Side-chain substitutions in a minibinder against ribosome-binding factor A

The target is ribosome-binding factor A from Candidatus Stercoripulliclostridium.

Target sequence: MKIERVNSEIRKELMELITLEVKDPRVHDCEMLSIMRAETTGDLKYCKVYVSVMGSPDPAGVISGLNAASGYLRNELFARLKIRAVPELIFVLDDSIEYGLKIDRILKELNKDEKK

Starting minibinder: SELERRVARIERRMRELYARLARTFAAMRRAGTATKRSVRRVVRPINKEFKELVIAKAQTEIEIFDLAEQ

All structures and outcomes here are computed predictions, with no measured affinities behind them.

The first step makes Y18W and I55S in the binder. Y18, on helix 1, hydrogen-bonds to target S52 and the I97 backbone and lies against M54 and I97; I55, on helix 2, rests on target M15 and E16. The variant is far inferior by the score. No reliable complex emerges, perhaps because both helices have a contact disturbed at once.

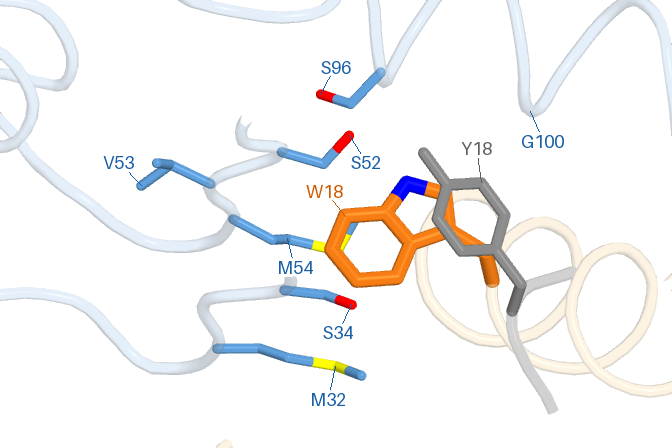
Y18W near target M32, S52 and M54, with the old side chain gray, the new one orange and target residues blue. The close-ups each come from a single predicted structure, whose polar contacts are dashed; the text goes by what most predictions agree on, which may be fewer bonds.

The second step combines A22E, K51Q and F65I, at positions touching target L101, M15, and E4 and R5, respectively. The set is predicted to strengthen binding and becomes the working design. Q51 keeps the M15 contact and adds a hydrogen bond to the target's L33 backbone, I65 takes over the phenylalanine's partners, and E22 only grazes M54 and I97. Binder E69 also reaches target K2. An amide pairing with a strand backbone is a plausible source of the gain, though no substitution is isolated.

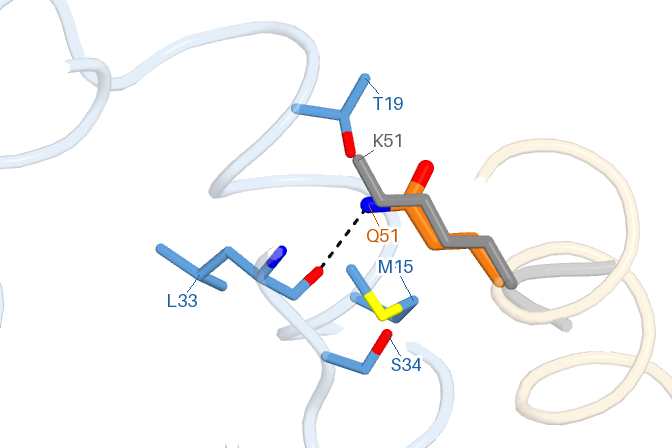
K51Q with target M15, T19, L33 and S34.

Next come L21M and F50E. Binder L21 sits against target M32 and M54, and F50 covers M32, S34 and M36. Binding is predicted to weaken greatly. The binder shifts: M21 meets target I103, E50 hydrogen-bonds to S34, and Y18 loses its bond to S52. A carboxylate is probably a poor replacement for a ring lying between methionines.

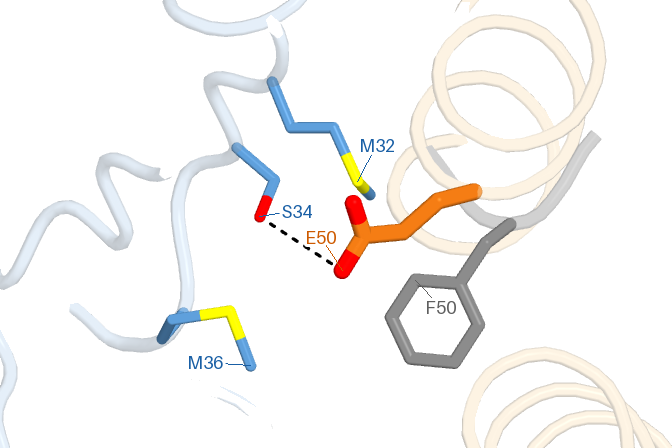
F50E with target M32, S34 and M36, the old binder overlaid on the new pose.

The fourth step pairs I55H with E61K. Binder I55 contacts target K12, M15 and E16, while E61 hydrogen-bonds to S8 and forms a salt bridge with R11. By the score, the result is much inferior. In an altered pose, H55 merely brushes target R11 and K61 has no lasting partner. Reversing the charge opposite an arginine may explain this, as may losing the aliphatic contact with M15.

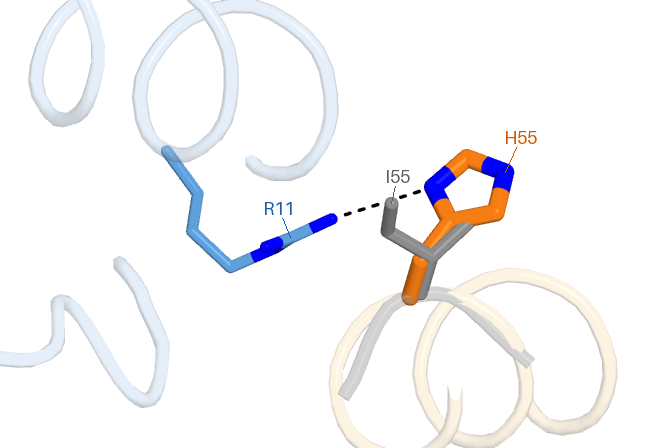
I55H with target R11, the old binder overlaid on the new pose.

Y18Q and I55D follow. In the working design, the tyrosine lies among target M32, M36, M54 and I97 and bonds to S52, and the isoleucine spans K12, M15 and E16. A large loss of binding is predicted. The model finds no dependable placement, plausibly because polar groups now face greasy surfaces and D55 would approach the acidic target E16.

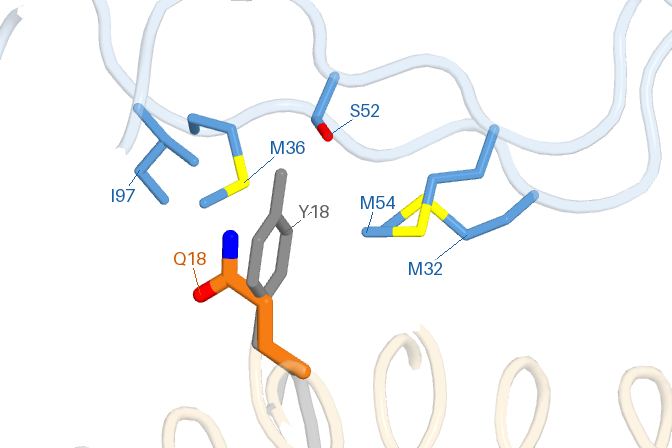
Y18Q with target M32, S52, M54 and I97, overlaid on the earlier pose.

The sixth step makes Y18F, Q51I and A58N. Y18 and Q51 hydrogen-bond to target S52 and the L33 backbone, and A58 fits against S8 and K12. This variant is far inferior by the score and has no trustworthy pose. Neither phenylalanine nor isoleucine can supply those bonds, and asparagine may fit poorly where alanine sat.

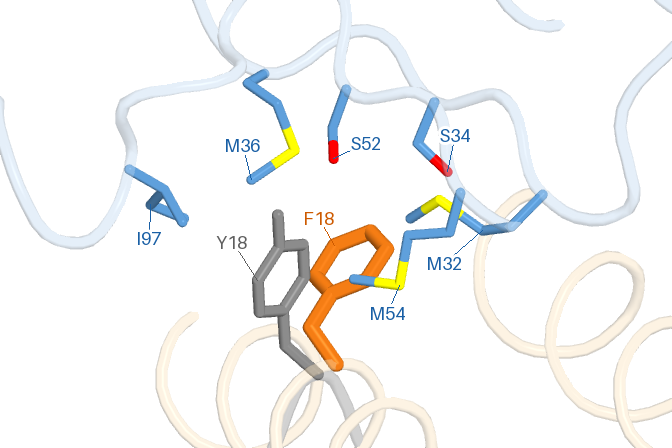
Y18F with target M32, S52, M54 and I97, overlaid on the earlier pose.

Y18L and F50I then replace the binder rings that share target M32 and M36. Predicted binding weakens sharply. L18 touches target M32 and Y99, while I50 retains only M32. Smaller aliphatic groups apparently cover this strand surface less well, and leucine cannot hydrogen-bond to S52.

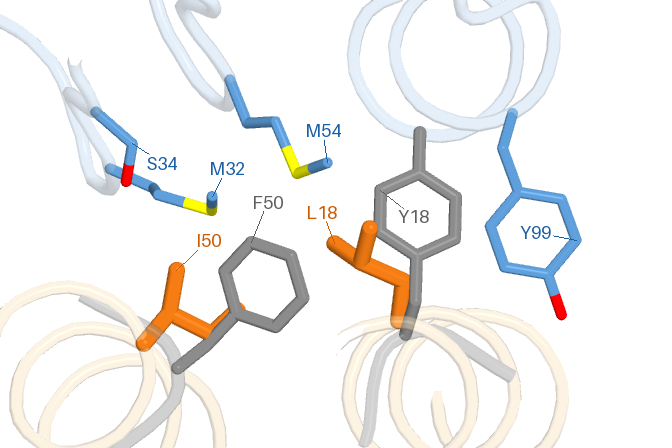
Y18L and F50I with target M32, S34, M54 and Y99, the old binder overlaid on the new pose.

The eighth step introduces F25N, E61Y and I65M. F25 lies on target E31, M54 and G55, E61 engages S8 and R11, and I65 rests on E4 and R5. The combination is greatly inferior by the score. Its pose is unresolved; giving up an aromatic contact and a salt bridge together is a likely cause.

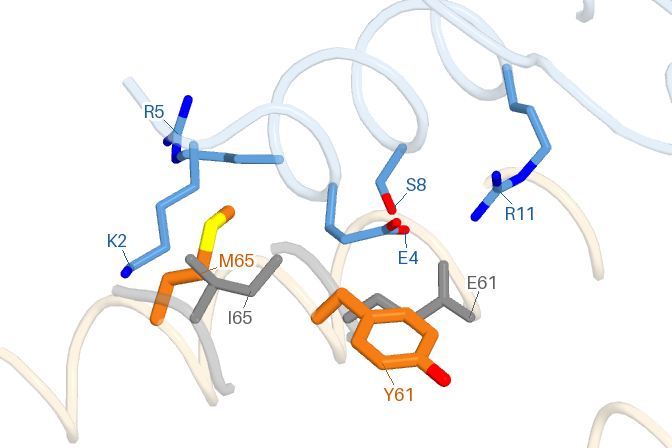
E61Y and I65M with target E4, R5, S8 and R11, overlaid on the earlier pose.

E22Y, E61A and I65T alter the binder's faint contact with target M54 and I97, its bonds to S8 and R11, and its packing against E4 and R5. Binding is predicted to be much weaker, with no reliable docking. Loss of E61 recurs here, suggesting that its charge matters, although it never changes alone.

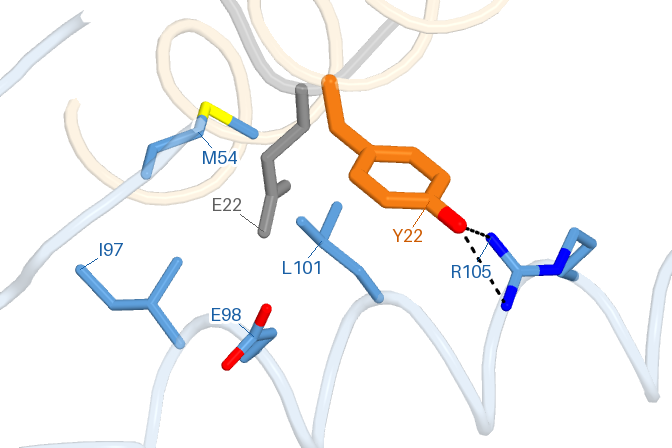
E22Y with target M54, I97, E98 and L101.

The tenth step couples L21A, at the contact with target M32 and M54, to D66Y, at the salt bridge with R5. The variant is inferior by the score, by a wide margin. Without a credible pose, the lost leucine packing and the lost charge cannot be told apart as causes.

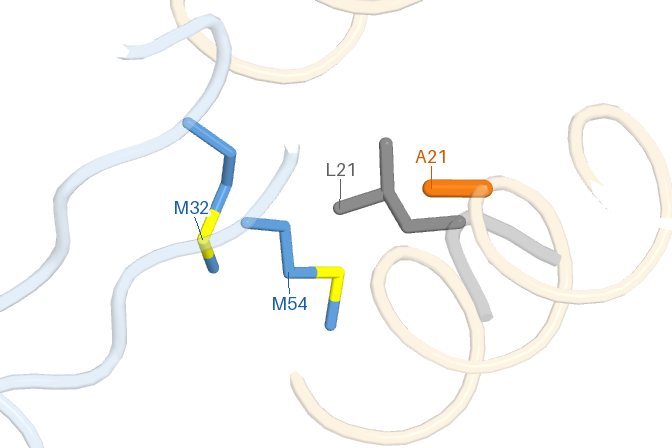
L21A with target M32 and M54, overlaid on the earlier pose.

L21A is next paired with E22G, replacing the glutamate that skims target M54 and I97. The pair is superior by the score and is carried forward. A21 still touches target M54, and G22 scarcely does. Binder Y18 gives up M32 and M36, but N47 gains a hydrogen bond to the L33 backbone and F50 reaches I97. Smaller side chains may let the helices settle differently on the target. That alanine is tolerated here also casts suspicion on D66Y in the previous step.

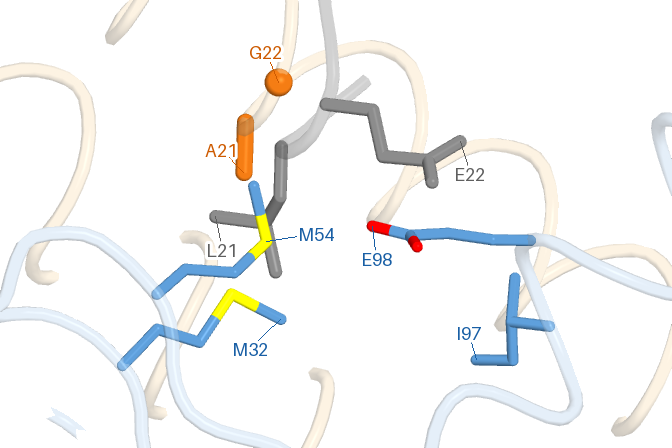
L21A and E22G with target M32, M54, I97 and E98.

The twelfth step makes Y18W and A58E. Y18 now bonds to target S52 and lies against M54, I97 and E98, while A58 contacts S8 and K12. The variant is about level by the score, and the working design stands. W18 spreads over target M32, S52, V53, M54 and I97 and hydrogen-bonds to E98; E58 bonds to S8 and forms a salt bridge with R11. These gains may be offset by losses, including binder R40's salt bridge to target E31 and N47's backbone bond.

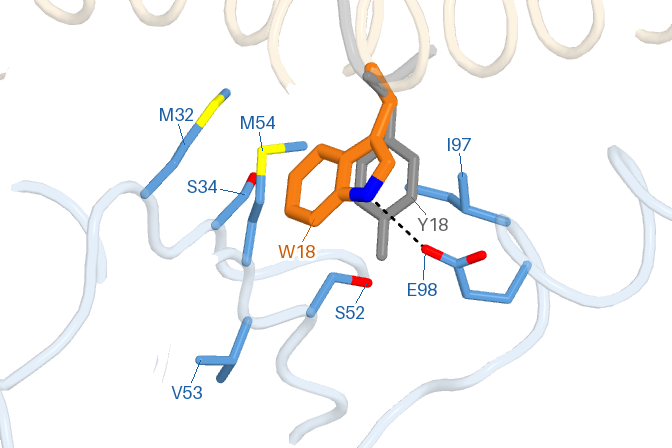
Y18W with target M32, S52, M54, I97 and E98.

Y18W is then combined with G22E, changing the tyrosine bonded to target S52 and the glycine just touching M54. Binding is predicted to weaken considerably. W18 packs as broadly as before but lacks the bond to target E98, and E22 lies on M54, close to E98's like charge. N47's backbone bond and F50's contacts with M36 and I97 disappear. Repulsion may contribute, but E22 was accommodated earlier alongside Y18 and L21, so its cost probably depends on its neighbors.

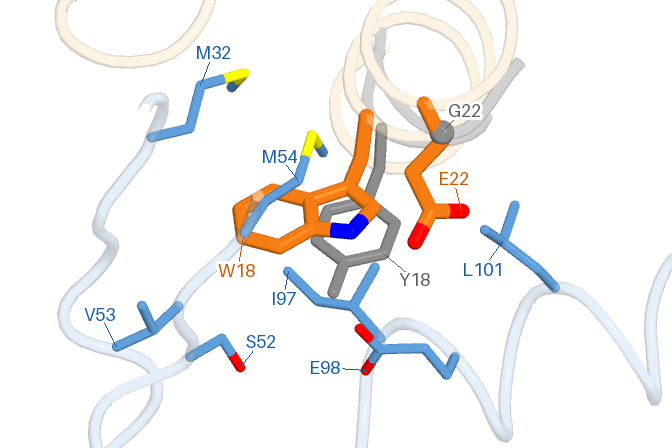
Y18W and G22E with target M54, I97, E98 and L101.

The fourteenth step makes R12K and N47Q. Binder R12 has no persistent target contact, whereas N47 touches M32 and bonds to the L33 backbone. Conservative as both substitutions are, the variant is far inferior by the score. K12 also stays clear of the target, and Q47 keeps M32 but loses the hydrogen bond. The extra methylene likely puts the amide out of register.

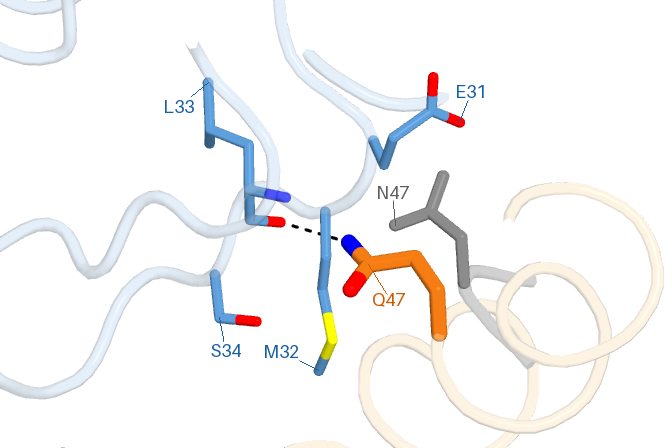
N47Q with target E31, M32, L33 and S34.

N47Q is also tried with E63K and D66E. Besides N47's bond to target L33, this affects D66's salt bridge with R5; E63 has no regular partner. The prediction is much weaker binding, and no convincing complex forms. This fits a preference for asparagine at 47, though the other substitutions may contribute.

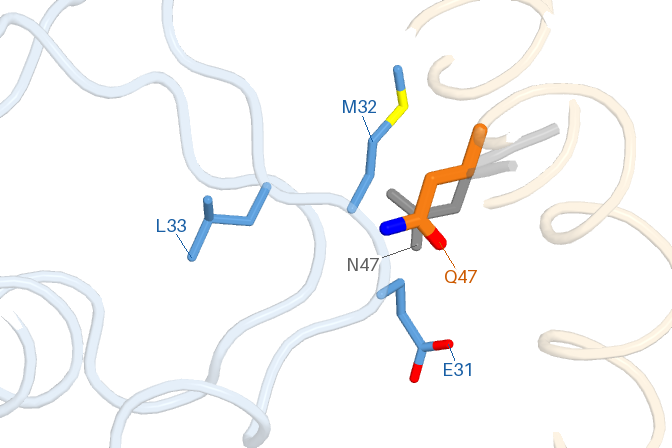
N47Q with target E31, M32 and L33.

A21L and A58N enlarge the binder alanines facing target M54 and target S8 and K12, respectively. The variant is greatly inferior by the score. With no settled pose, the contacts offer no explanation. Leucine served at 21 earlier, whereas both variants bearing N58 fare badly; bulk alone seems an insufficient reason, since E58 was accommodated.

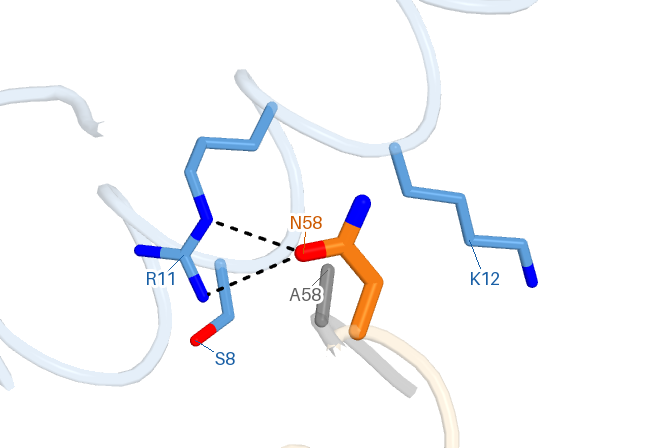
A58N with target S8, R11 and K12.

The best design overall carries L21A, E22G, K51Q and F65I. It is superior to the start by the score, and its interface is predicted with confidence.

Final minibinder: SELERRVARIERRMRELYARAGRTFAAMRRAGTATKRSVRRVVRPINKEFQELVIAKAQTEIEIIDLAEQ

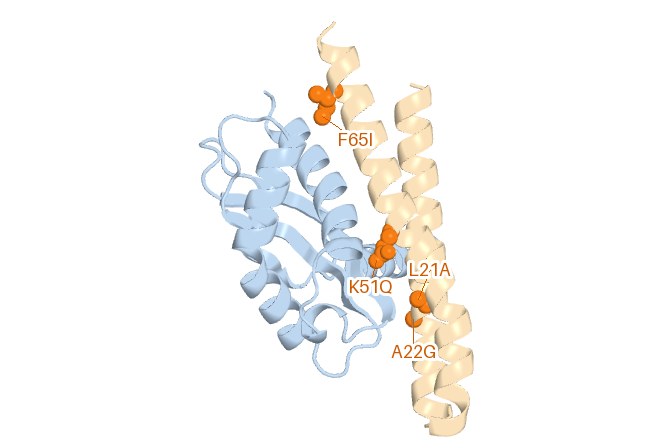
The final complex, with the target pale blue, the binder pale orange and side chains that differ from the start as orange spheres.

Against the target's methionine-rich strands (M32, M36 and M54), the predictions favor aromatic binder residues at 18, 25 and 50, with small ones at 21 and 22. Tyrosine at 18 also bonds to target S52, and tryptophan matches it only when paired with E58. The target's L33 backbone is best served by the amides of binder N47 and Q51, and nearby E31 by binder R40. Along the target's first helix, the predictions favor aliphatic V54 and I55 against M15, isoleucine at 65 against E4 and R5, and acidic E61, D66 and E69 opposite R11, R5 and K2. They disfavor variants with polar residues at 25, 50 or 55, glutamine at 47, asparagine at 58, or no acid at 61 or 66. Because every step combines substitutions, each of these preferences remains an inference.